# Editing a nanobody against a Thalassotalea DUF3316 protein

The target is a DUF3316 domain-containing protein from Thalassotalea.

Target sequence: MKNLASTLAILTSLYVHCAFAQGTTIELPLMEDARVFYQDTAKLPYVANFYTRSSQQEIVAFYRDSLGEVTSQETKRGRLTLHFANADVQYRVVISQQNNMRQVDIIAQ

Starting nanobody sequence: EVQLVESGGGLVQAGESLRLSCAASGSIDGIDFIGWYRQPPGKQREGVAAINADDRQFYAESVKGRFAISKANAKNTVYLQMNSLRPEDTAVYYCKVLDDDGAYWGQGTQVTVSS

This is the structural model for those sequences.
Amino acid sequence: MKNLASTLAILTSLYVHCAFAQGTTIELPLMEDARVFYQDTAKLPYVANFYTRSSQQEIVAFYRDSLGEVTSQETKRGRLTLHFANADVQYRVVISQQNNMRQVDIIAQ
Amino acid sequence: EVQLVESGGGLVQAGESLRLSCAASGSIDGIDFIGWYRQPPGKQREGVAAINADDRQFYAESVKGRFAISKANAKNTVYLQMNSLRPEDTAVYYCKVLDDDGAYWGQGTQVTVSS
């Protein structure tokens, strides 16, 4: 659906490491220690799947810093799902425990 | 909520083939991500192959050219064709579905490849 429309591209001094151009690229934030198995950003929904040694708390903190406040969350059978809305993009982050690691699925749509 | 049952594992010699099946209790049509993972003895679970709703396929480097993922939406079943098997392919193989509700995993099927 979309290409982009016009949005204001903003370089802010508050985000020295990142400038983002709005409306032209949707990126999936990945943690620094992510060991990525799968990433498909050819067309929405974008999906990535990775392993991390980070704790659930660290994963939650990372995505709050990256995507803003959690709009809802649920837990089923020990899996935590977080929902975010950032700009016009809906994100889901699903965290699963796997032995000494967590598997993370992030979906943008 | 989807339930997944893997089958088709077994003991084979190096160089042989196996085909794994993952039967889902509900529709897999339109699911954003379906994948096969494996857990070798004493190691962490790792990704093997995945297929998305548009039938785009992804493979771990260690299995490219030897394994092929496919699905039959009418049978709610995902397959993993494993050719030219090696001892290092020995693992419990798991099926995973990621739907609107979260990630669902099967119980696994054992594949053992003898040298």

All structures and binding effects described here are computed predictions, not measurements.

## Trial 1: K96->Q

The edit K96->Q, in the nanobody's CDR3, gives a much poorer predicted binder than the starting design, which remains the baseline. Lysine forms a salt bridge with target D105 and a hydrogen bond with target Q103, whereas neutral glutamine only grazes them. The site appears to need a positive charge within reach of that aspartate.

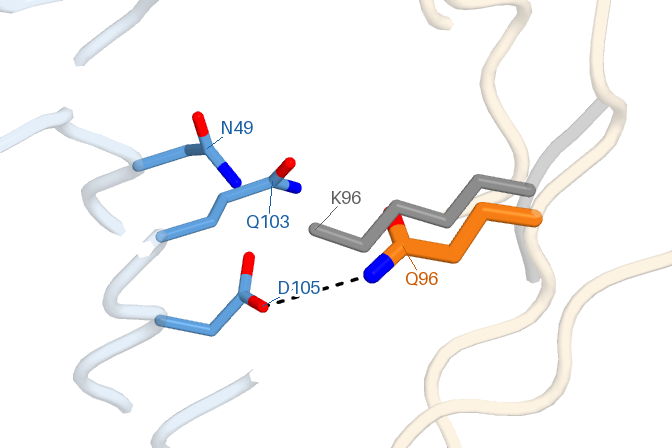
K96->Q beside target N49, Q103 and D105, with the old side chain in gray, the new one in orange and target residues in blue. The close-ups each come from a single predicted structure, whose polar contacts are dashed; some don't hold up in repeat predictions, and the text doesn't count them.

## Trial 2: L98->N

With L98->N in CDR3, the design is a poorer predicted binder, and leucine stays. Leucine rests against target D105 and I107, while asparagine offers a hydrogen bond to D105 instead. That bond probably cannot repay the loss of nonpolar packing.

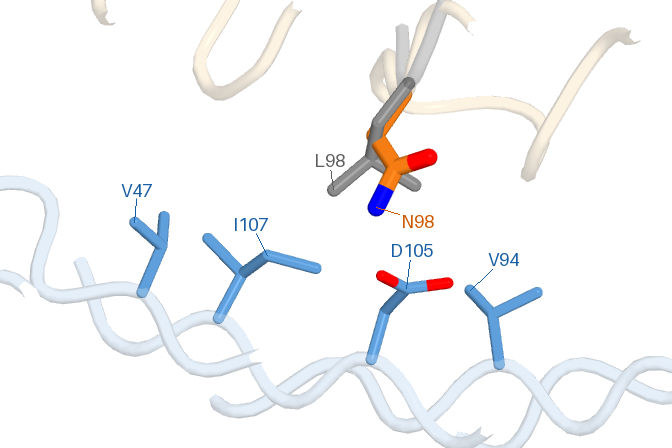
L98->N with target V47, V94, D105 and I107.

## Trial 3: D32->L and G102->D

Together, D32->L in CDR1 and G102->D in CDR3 make a much better predicted binder, which becomes the baseline. Both original residues hardly engage the target. Now binder L32 settles against hydrophobic target V47 and I107, while binder D102 lies along target K76 and forms a salt bridge with target R79. Binder D101 also gains a backbone hydrogen bond to target R92. Each new side chain suits its surroundings, so neither can take sole credit.

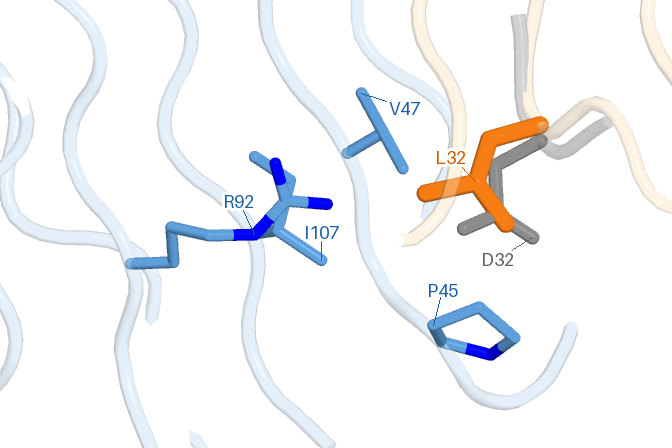
D32->L with target P45, V47, R92 and I107.

## Trial 4: D102->R

Reversing a CDR3 charge with D102->R yields a poorer predicted binder, so the baseline stands. Arginine still lies against target K76, but brings like charges together. The salt bridge to target R79 disappears, as does that between binder D101 and target K76. Repulsion from this basic patch is the likely cause.

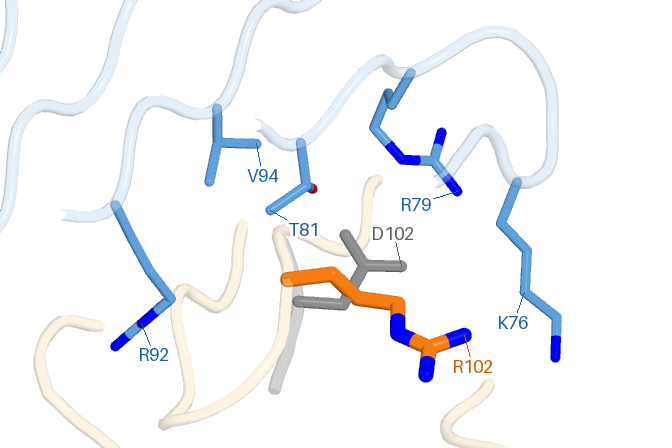
D102->R with target K76, R79 and R92.

## Trial 5: D100->S and A103->L

The CDR3 edits D100->S and A103->L leave predicted binding about the same, and neither is kept. Serine adds a backbone hydrogen bond to target R92. Leucine retains alanine's backbone bond to target R79 and nestles among target R79, V94 and D105. However, binder L98 loses its packing with target D105, and the salt bridges shift: binder D101 releases target K76, while binder D102 switches from target R79 to K76. Gains and losses plausibly cancel.

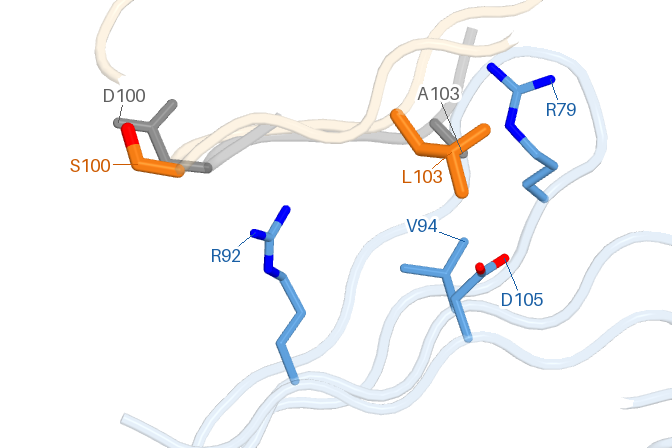
D100->S and A103->L with target R79, R92, V94 and D105.

## Trial 6: L98->Y and D99->E

Combining L98->Y and D99->E in CDR3 produces a far poorer predicted binder, and both are dropped. Tyrosine meets target V94 and I107 instead of D105 and I107, and glutamate loses the backbone hydrogen bond to target R92. Nearby, binder D101 trades its salt bridge with target K76 for one with R92. The larger side chains may displace the loop, though their effects cannot be separated.

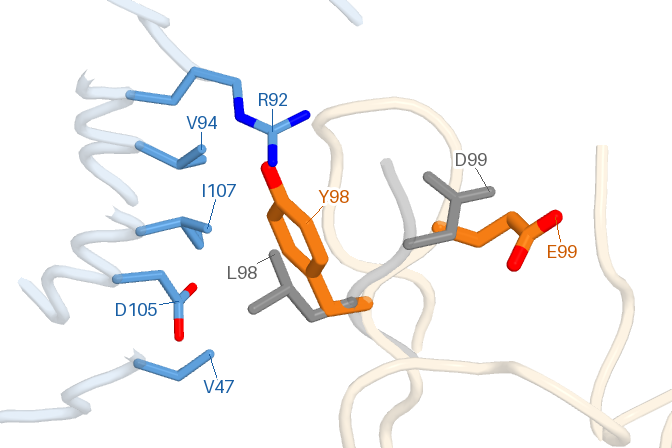
L98->Y and D99->E with target R92, V94, D105 and I107.

## Trial 7: D54->G

After D54->G in CDR2, the design is a comparable predicted binder, and the baseline keeps aspartate. Glycine gives up a salt bridge with target K43 and makes no lasting contact in its place. That bridge seems to contribute little, as often happens when water competes for the charges.

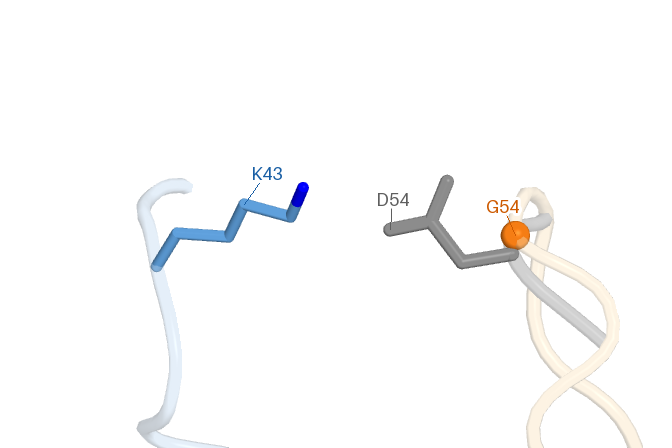
D54->G with target K43.

## Trial 8: A103->E

The CDR3 edit A103->E gives a better predicted binder and enters the baseline. Glutamate preserves the backbone hydrogen bond to target R79 and adds a salt bridge to it. Its side chain also lies against target R79 and V94 and hydrogen-bonds to target Q103. These gains apparently outweigh the nearby negative charge of target D105.

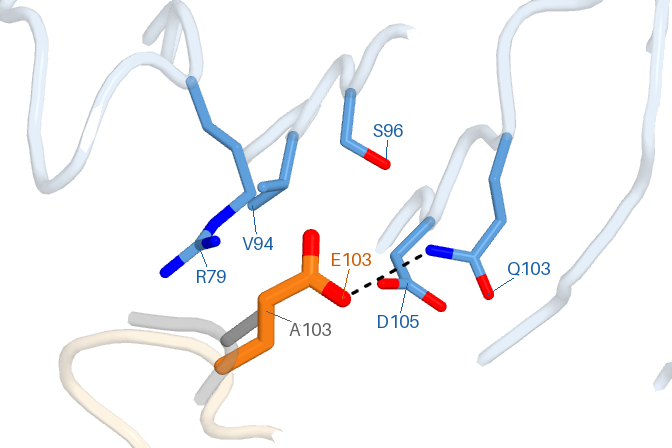
A103->E with target R79, V94, Q103 and D105.

## Trial 9: D102->H

A design carrying D102->H in CDR3 is a poorer predicted binder and is set aside. Histidine only brushes target K76 and R92, losing aspartate's packing against target K76 and its salt bridge with target R79. Because histidine is mostly neutral, this suggests that the patch rewards a negative charge, beyond merely disfavoring a positive one.

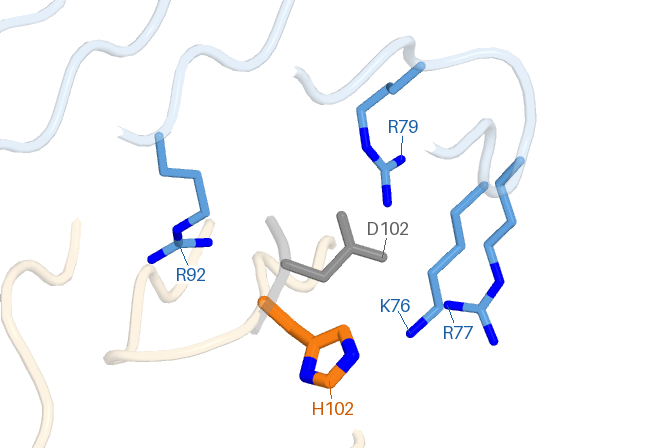
D102->H with target K76, R77, R79 and R92.

## Trial 10: R56->H and D102->E

Pairing R56->H in CDR2 with D102->E in CDR3 makes a much poorer predicted binder, leaving the baseline unchanged. Histidine loses arginine's salt bridge with target D40. Glutamate stays negative but pairs with target K76 and R77 instead of R79, and binder K96 loses its hydrogen bond to target Q103. The cost could come from the missing arginine, the longer acid or both.

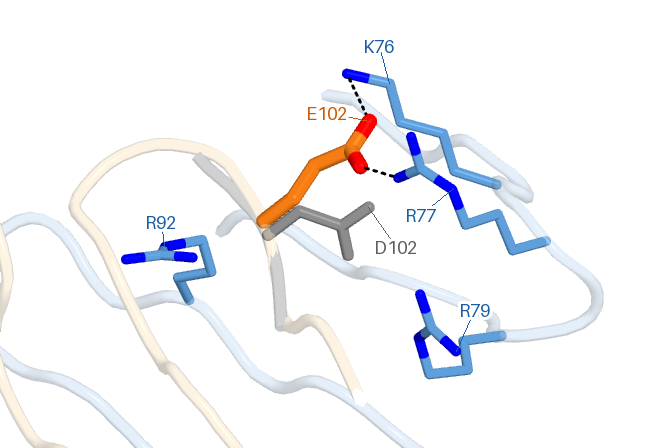
D102->E with target K76, R77, R79 and R92.

## Trial 11: L32->A and D102->Y

With L32->A in CDR1 and D102->Y in CDR3, the nanobody is a far poorer predicted binder, so neither is retained. Alanine touches target P45 but lacks leucine's contact with target I107. Tyrosine leans on target K76 yet cannot form the salt bridge to target R79, and binder E1 loses its bridge to target R77. Reduced hydrophobic contact and lost charge pairing may both contribute.

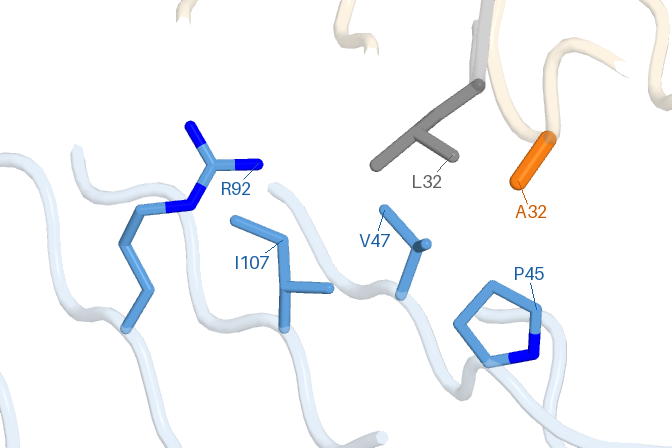
L32->A with target P45, V47, R92 and I107.

## Trial 12: K96->S and Y104->S

The edits K96->S and Y104->S, both in CDR3, result in a poorer predicted binder and are discarded. Neither serine holds a stable contact with the target. Tyrosine only skims target R77, whereas lysine bonds to target Q103 and D105. Together with trial 1, this makes the lysine the likelier source of the loss, although a role for tyrosine is not excluded.

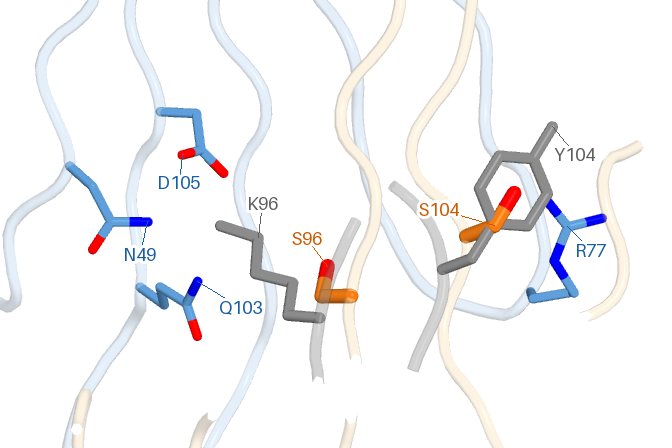
K96->S and Y104->S with target N49, R77, Q103 and D105.

## Trial 13: L32->G and E103->L

Introducing L32->G in CDR1 and E103->L in CDR3 gives a poorer predicted binder, and the baseline holds. Glycine has no side chain to reach target I107. Leucine at binder position 103 maintains the backbone bond and packing, but forfeits the salt bridge to target R79 and the hydrogen bond to target Q103. Either edit could account for the decline.

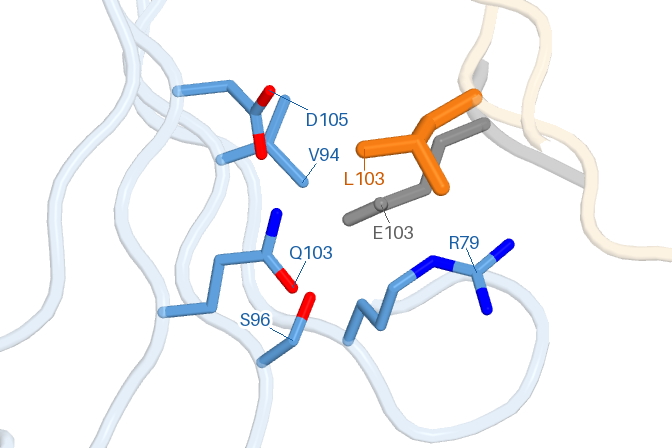
E103->L with target R79, V94, Q103 and D105.

## Trial 14: D99->T

With D99->T in CDR3, the design is a better predicted binder and becomes the baseline. Both residues make the same backbone hydrogen bond to target R92, so their direct contacts do not explain the gain. Elsewhere, binder D102 gains a salt bridge with target K76 and binder E103 a backbone bond to target R77, while some other contacts lapse. Threonine may act by altering how the loop sits.

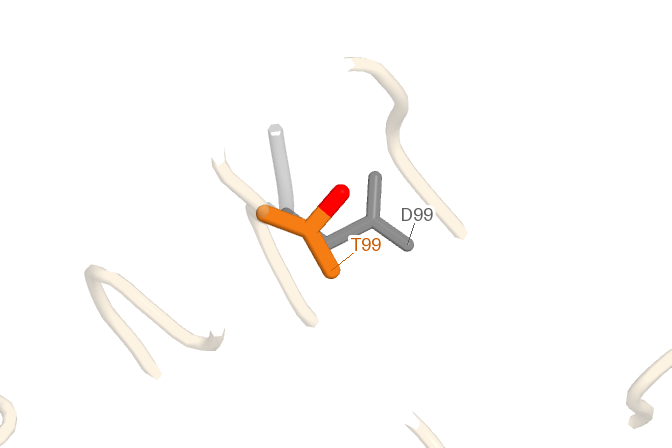
D99->T, with no target residue near enough to be drawn.

## Trial 15: K96->R

The CDR3 edit K96->R makes a poorer predicted binder, so lysine remains. Arginine keeps the salt bridge with target D105 but loses the hydrogen bond to target Q103. Positive charge alone thus seems insufficient, and lysine's compact tip may fit between these partners more readily than a broad guanidinium group.

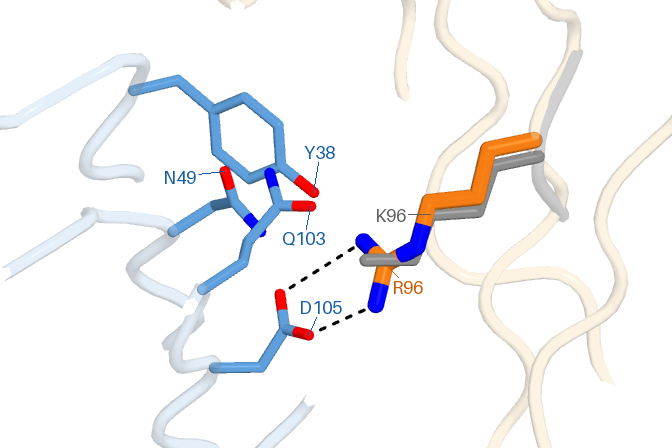
K96->R with target Y38, N49, Q103 and D105.

## Trial 16: Y59->V

Following Y59->V in CDR2, predicted binding is essentially unchanged, and the edit is not adopted. Tyrosine has only a glancing contact with target F37, and valine has no persistent contact, consistent with a peripheral position.

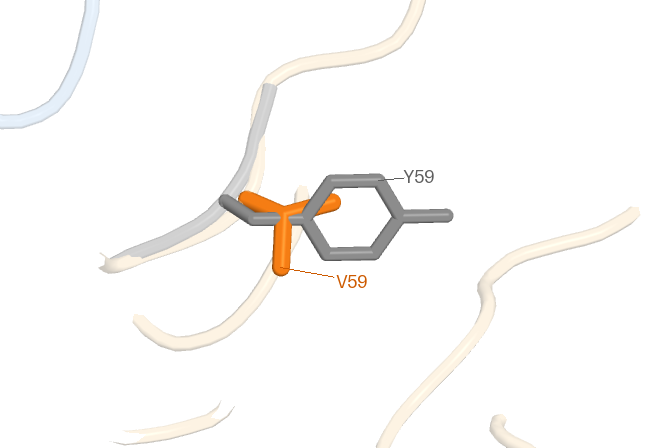
Y59->V, with no target residue near enough to be drawn.

## The final design and what the target wants

The best design is the baseline from trial 14, carrying D32->L, D99->T, G102->D and A103->E. It is a much better predicted binder than the start, and its interface is modelled with confidence.

Final sequence: EVQLVESGGGLVQAGESLRLSCAASGSIDGILFIGWYRQPPGKQREGVAAINADDRQFYAESVKGRFAISKANAKNTVYLQMNSLRPEDTAVYYCKVLTDDDEYWGQGTQVTVSS

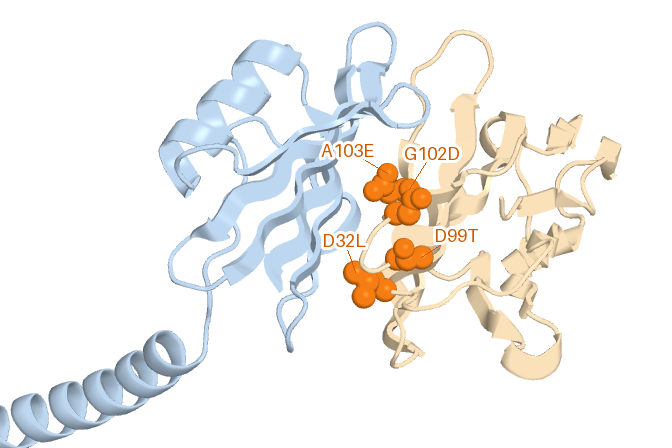
The final complex, with the target in pale blue, the binder in pale orange and side chains that differ from the start as orange spheres.

The predictions favor an acidic CDR3 stretch facing target K76, R77, R79 and R92, with aspartate at binder position 102 and glutamate at 103. In the final model, binder D102 pairs with target K76 and R77, and binder E103 with target R79 and R92. The predictions also favor lysine at binder position 96, for target Q103 and D105, and leucine at 98, against target I107. Threonine is preferred to aspartate at binder position 99, which bonds through its backbone. Leucine at binder position 32, finally resting against target P45, looks useful but is never edited alone.

Binder F33, Y37, A50 and F58 cover the surface around target F37 and Y38, although no trial tests them. Binder R56 pairs with target D40 and is prudent to keep, while binder positions 54 and 59 tolerate the edits tried.

In the binder, the predictions argue against replacing K96, even with arginine, against asparagine and possibly a bulky ring at 98, and against neutral or positive side chains at 102.